# Minibinder variants against a Sulfolobaceae DNA-binding protein

Target, a DNA-binding protein from Sulfolobaceae: MWREIPLHYIILEILKKRNAPITDEDLYNEVKKSVNYEISFSDFLKALMKLEIRGFITVTLIRENVRMINYIGEKE

Starting minibinder: SWIARQFGRMQSLLRNFEQLLAGKESPSYKRFLRLAPIQIAQMRALAERPETPEAVAEAIRVFRRFNRAGEDALDD

Backbone model:
Amino acid sequence: MWREIPLHYIILEILKKRNAPITDEDLYNEVKKSVNYEISFSDFLKALMKLEIRGFITVTLIRENVRMINYIGEKE
Amino acid sequence: SWIARQFGRMQSLLRNFEQLLAGKESPSYKRFLRLAPIQIAQMRALAERPETPEAVAEAIRVFRRFNRAGEDALDD
Repeated sequence: MWREIPLHYIILEILKKRNAPITDEDLYNEVKKSVNYEISFSDFLKALMKLEIRGFITVTLIRENVRMINYIGEKE
Repeated sequence: SWIARQFGRMQSLLRNFEQLLAGKESPSYKRFLRLAPIQIAQMRALAERPETPEAVAEAIRVFRRFNRAGEDALDD
């Protein structure tokens, strides 16, 4: 049994490589492609909120139920 | 201004929490929901004033309290 890579690490790596804003739905799809285990959208959103609180990303509601995610770097 | 930006981020975070944790009955989440509007109002008031070093220091303290409550809600 191999260890699962922490979800927040995967999210940050995708955002760093992309270096451009992305919607939560598109980011979730990219994350699912990067792993070989199931991730609920709820768990994905929790990881996003933890990253936003810590200052690594911004999460902006641009439409009802559509969020734009932007990488802003490591917390100062 | 930086304070006005933090005010906007706090509003967005609260909406995201409400969508993510809709129907959750955890004590930490209920505490966050009670405190967040108060802390957002404090940040708004600070954003309406000149962005002095004193105002920034107070905004940092408000933002830290908001973040602590949000993290507790996510960990619960």

All structures and binding outcomes here are in silico predictions, reflecting a model's view of the interface rather than measurements.

## Round 1

What does L20Y, in the binder's first helix, do?

Result: Predicted binding is about unchanged. L20 rests against target S42, L45 and K46, whereas tyrosine lies against target L45, M49 and R67 and hydrogen-bonds to target D24. The exchange appears even, and the starting sequence remains the working design.

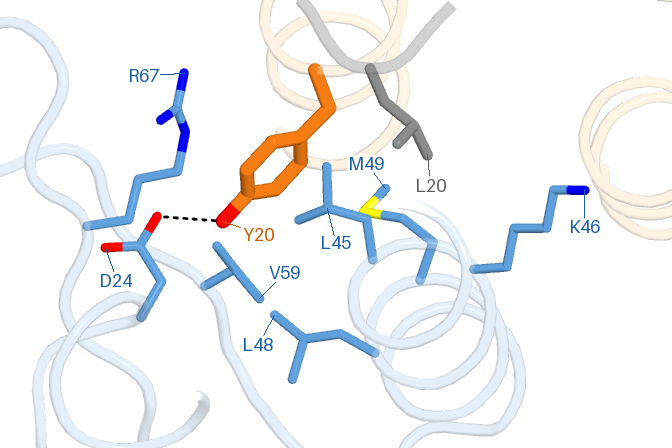
L20Y, with the old side chain gray, the new one orange and target residues, including D24, L45, M49 and R67, blue. Each close-up shows one of several predicted models, with close polar atoms joined by dashes; the discussion ignores those that don't recur across predictions.

## Round 2

Does adding a negative charge to helix 1 with Q11E matter?

Result: The variant ties with the working design in silico and is not kept. Neither side chain makes lasting contact with the target, which probably explains the indifference.

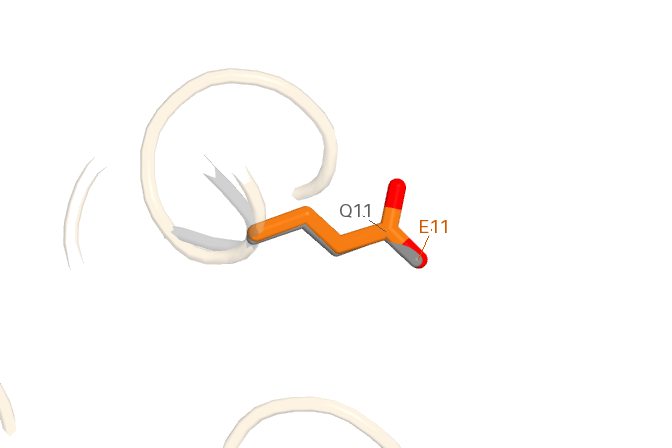
Q11E, with the old binder overlaid on the new pose and no target residue near enough to draw.

## Round 3

How do two aromatic mutations in helix 1, N16F and Q19Y, fare?

Result: The pair underperforms in silico. Binder N16 touches target M49 and hydrogen-bonds to target R67, while binder Q19 bonds to target N65 and R67. Losing these amides may be the cost, but the variant cannot be placed reliably.

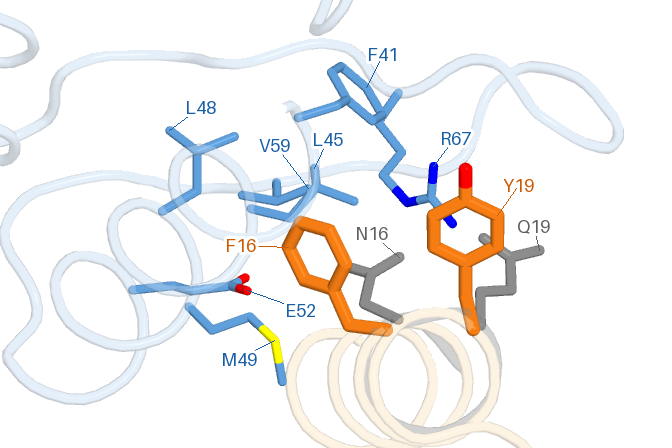
N16F and Q19Y near target L45, M49, E52 and R67.

## Round 4

What follows from placing two lysines in helix 1, R15K and L20K?

Result: Binding is predicted to weaken. Originally, binder R15 leans on target L61, and binder L20 on the patch around target L45. A lysine at 20 could sacrifice hydrophobic contact and repel target K46, though the new pose is uncertain and neither mutation is tested alone.

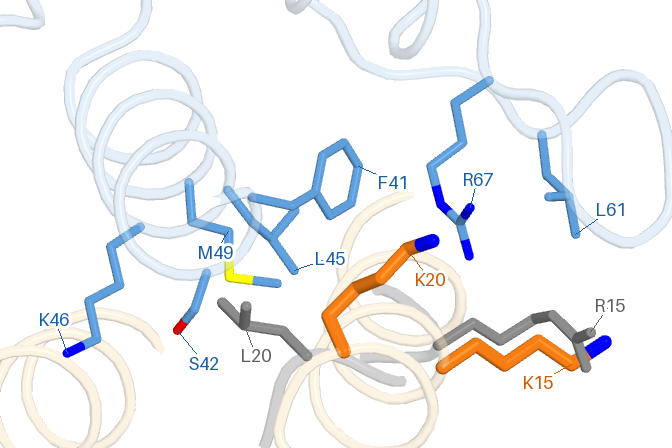
R15K and L20K near target L45, K46 and L61.

## Round 5

What is the effect of L74R in helix 3?

Result: It underperforms the working design in silico. Binder L74 sits against target M49 and K50. No dependable pose emerges for arginine, but a positive charge plausibly suits this methionine and lysine surface less well than leucine does.

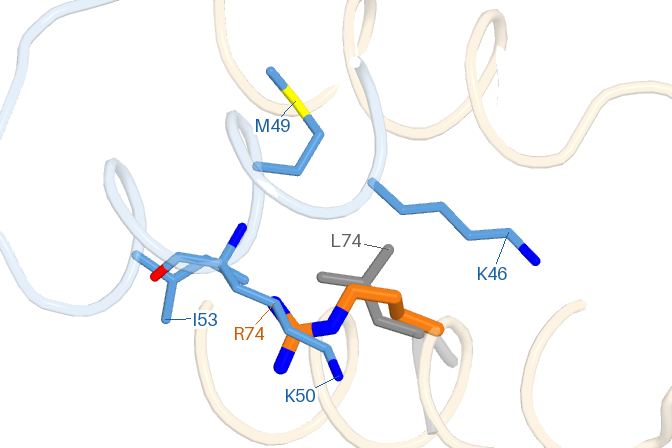
L74R overlaid on the earlier design's pose, beside target K46, M49, K50 and I53.

## Round 6

What happens when N16Q in helix 1 accompanies E71W in helix 3?

Result: Together they are predicted to weaken binding. Both enlarge interface residues: binder N16 meets target M49 and R67, and binder E71 meets target I53. Crowding is possible, but the variant's placement is too uncertain to show it.

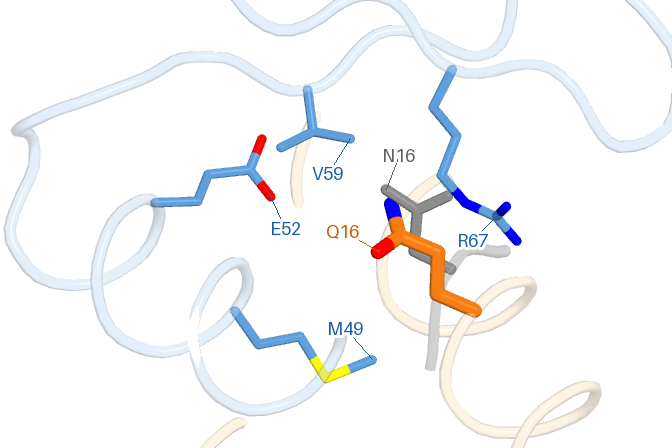
N16Q near target M49, E52, V59 and R67.

## Round 7

How does helix 3 respond to N67F with L74I?

Result: This variant underperforms in silico. Binder N67 contacts target I53, next to where binder L74 covers target M49 and K50. The new side chains are hydrophobic but differently shaped, and without a trustworthy pose the cause stays open.

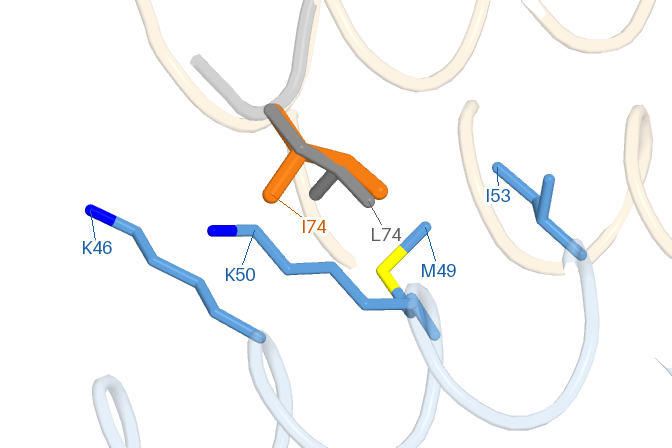
L74I beside target K46, M49, K50 and I53.

## Round 8

What do R9V and N16E do in helix 1?

Result: Weaker binding is predicted. Binder R9 only grazes target T58 and I72, while binder N16 bonds to target R67. Glutamate might be repelled by nearby target E52, but the pose is unresolved and R9V may contribute.

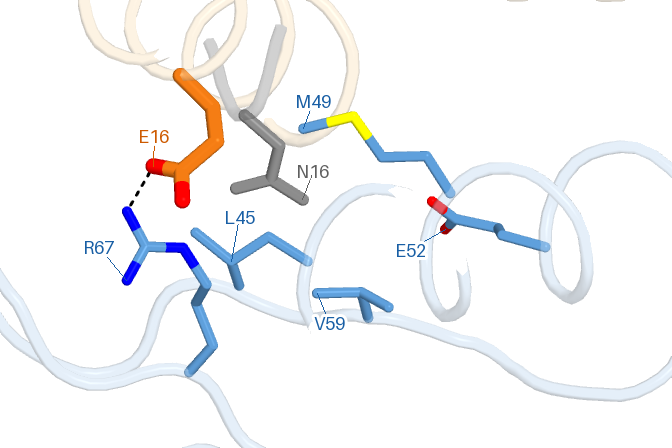
N16E near target M49, E52, V59 and R67.

## Round 9

Does moving a side-chain branch in helix 1, with L13I, make a difference?

Result: L13I outperforms in silico and enters the working design. Both isomers lie against target E52 and I53, but their neighbours shift. Binder S12 and N16 gain hydrogen bonds to target E52, and N16 trades its bond to target R67 for one to the target V59 backbone. Binder L20 loses touch with target S42 and K46. Isoleucine may seat the helix better for hydrogen bonding.

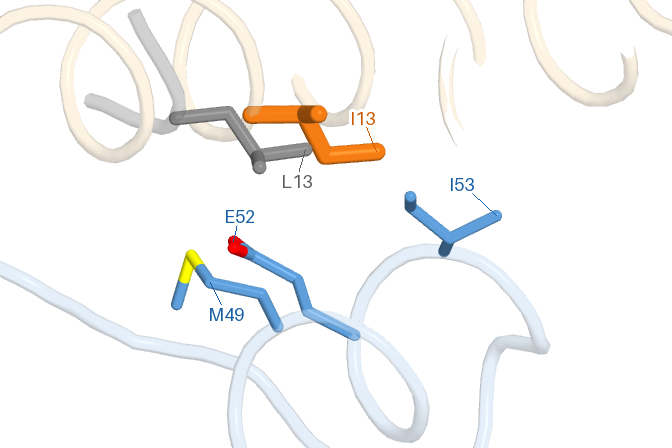
L13I against target M49, E52 and I53.

## Round 10

What comes of F63K, which swaps a ring for a charge in helix 3?

Result: It is predicted to strengthen binding greatly and is carried forward. F63 has no persistent target contact, and lysine merely brushes target I53, so the contacts do not explain this large gain.

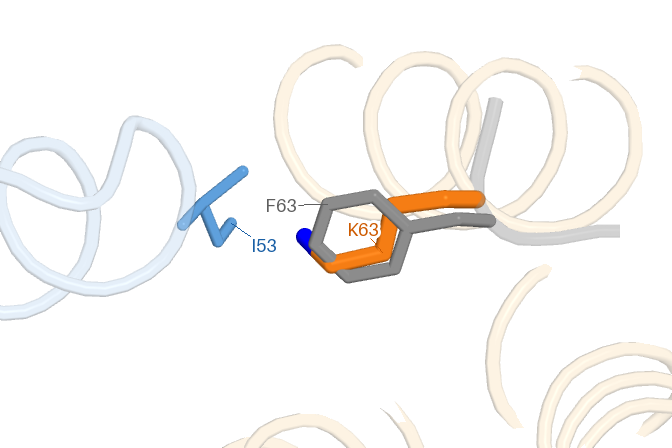
F63K near target I53.

## Round 11

How does R9Y in helix 1 compare with the working design?

Result: It underperforms in silico. In the working design, binder R9 forms a salt bridge with target E76 and hydrogen-bonds to its backbone. Tyrosine instead settles on target T58 and I72, which apparently does not repay the lost polar contacts.

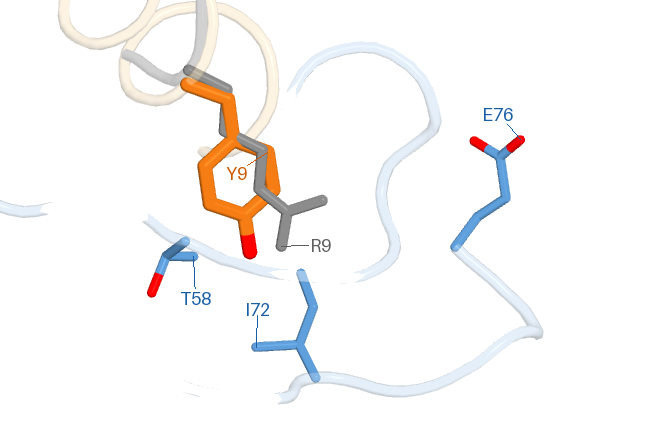
R9Y among target T58, I72 and E76.

## Round 12

What if I13N in helix 1 is combined with E71R in helix 3?

Result: Predicted binding weakens sharply. Binder position 13 leaves target E52 and I53 for M49, and binder S12 and N16 lose their bonds to E52. S12 also releases the target V59 backbone. Binder E71 rests on target I53 and pairs with target R54, whereas arginine loses that salt bridge and hardly reaches I53. Lost hydrophobic contact and charge reversal may both contribute.

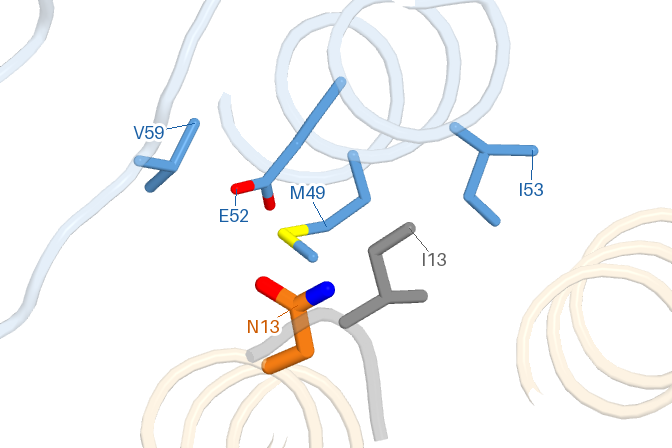
I13N near target M49, E52, I53 and V59.

## Round 13

What does I13T do by itself in helix 1?

Result: The mutation is predicted to weaken binding. Threonine hydrogen-bonds to target E52 but gives up isoleucine's packing against E52 and I53, while binder S12 and N16 lose their own bonds to E52. It branches like isoleucine, suggesting that nonpolar bulk matters as well as shape.

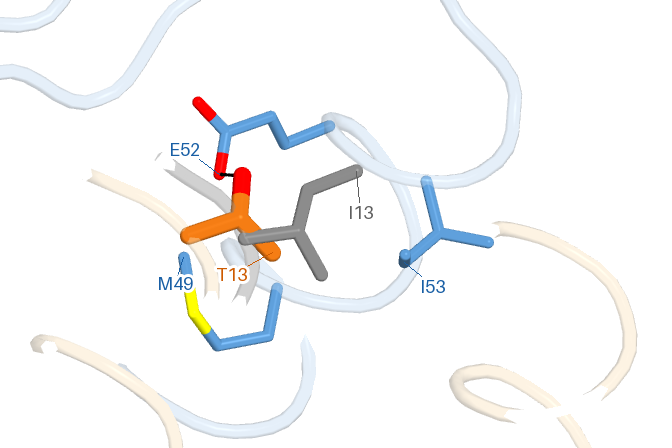
I13T beside target M49, E52 and I53.

## Round 14

And what about I13Y at the same site?

Result: Tyrosine underperforms isoleucine in silico. It keeps contact with target E52 and I53 and adds M49, yet binder S12 loses its bonds to target E52 and V59, and binder F17 comes off I53. The ring may be too large to leave its neighbours in place.

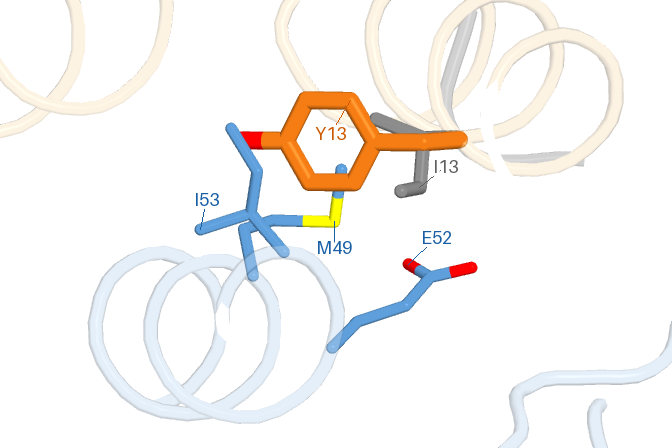
I13Y against target M49, E52 and I53.

## Round 15

How does Q19F in helix 1 perform?

Result: It is predicted to weaken binding. Binder Q19 now only skims target L61 and R67. Phenylalanine lies against target L45 and R67, but binder L20 loses contact with target M49, so the ring may gain its place at a neighbour's expense.

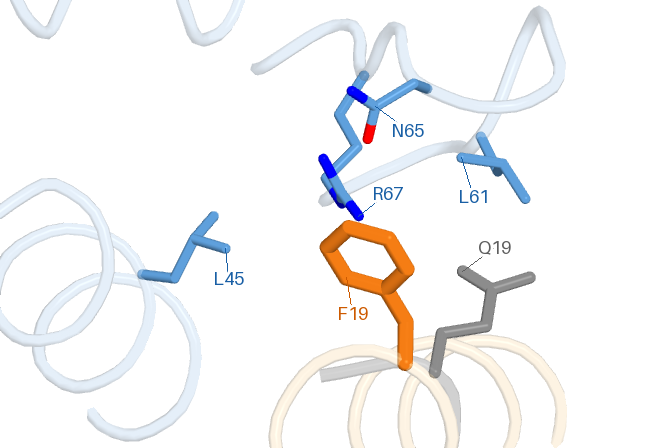
Q19F near target L45, L61, N65 and R67.

## Round 16

What happens when S12W and L20F enlarge two helix 1 residues?

Result: The combination underperforms in silico. Binder S12 hydrogen-bonds to target E52 and the V59 backbone, while tryptophan scarcely meets E52. Binder position 20 exchanges target L45 for V59, keeping M49 and R67. Since tyrosine is tolerated there in round 1, S12W is the likelier cause, though it is not isolated.

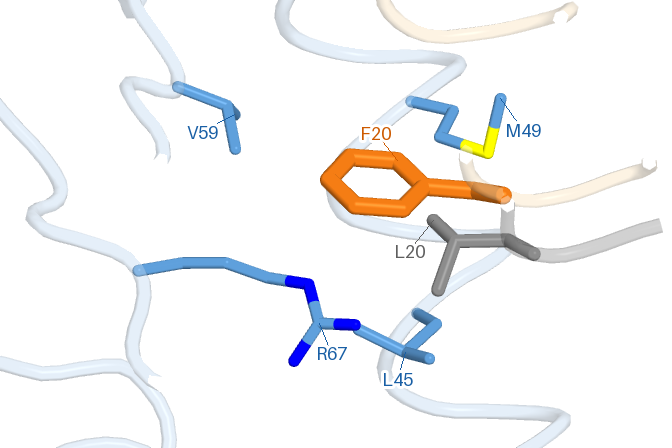
L20F near target L45, M49, V59 and R67.

## Round 17

What do R5Y and F17L do together in helix 1?

Result: They outperform the working design in silico, and both are kept. Binder position 5 stays peripheral, moving from target E76 toward T58 and I72. Leucine at 17 retains target M49 but loses I53. Binder R9 gains a salt bridge to target E52, contact with T58 and a bond to the V59 backbone. Meanwhile, binder S12 and N16 release E52, and binder L20 leaves M49. The repositioned arginine may explain the gain, which cannot be assigned to either mutation alone.

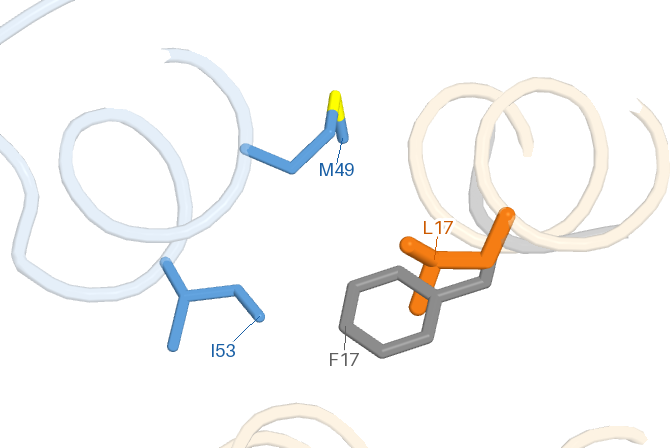
F17L beside target M49 and I53.

## The best design

The overall best carries R5Y, L13I, F17L and F63K, and far outperforms the start in silico.

Its sequence: SWIAYQFGRMQSILRNLEQLLAGKESPSYKRFLRLAPIQIAQMRALAERPETPEAVAEAIRVKRRFNRAGEDALDD

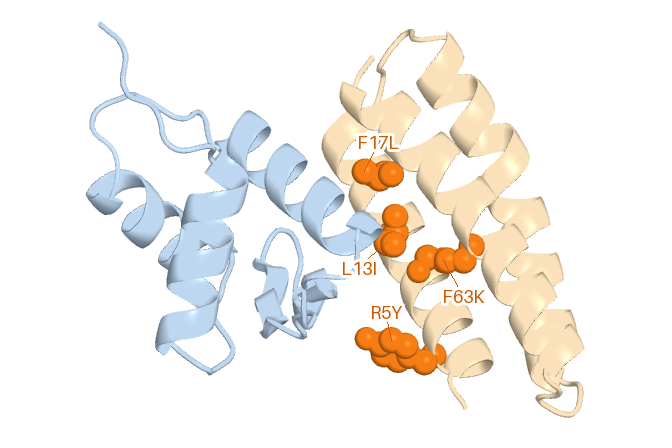
The final complex, with the target pale blue, the binder pale orange and side chains that differ from the start as orange spheres.

## What this target wants from a binder

The predictions favor aliphatic side chains over the target's helical surface around L45, M49 and I53, supplied by binder I13, L17, L20 and L74. Position 13 is the best supported: isoleucine outperforms leucine, threonine and tyrosine in silico.

Around this patch, they favor polar partners. Binder R9, S12 and N16 hydrogen-bond to the target's strand backbone at V59, and binder N16 and Q19 bond to target R67. Binder R9, E71 and D75 form salt bridges with target E52, R54 and K50, respectively. Lysine is strongly preferred to phenylalanine at binder position 63, for reasons the contacts leave unclear.

The predictions disfavor aromatic rings at binder positions 9, 13 and 19, polar residues at 13, and arginine at 74. Replacing binder S12, N16 or E71 also looks risky, although that evidence comes only from paired mutations.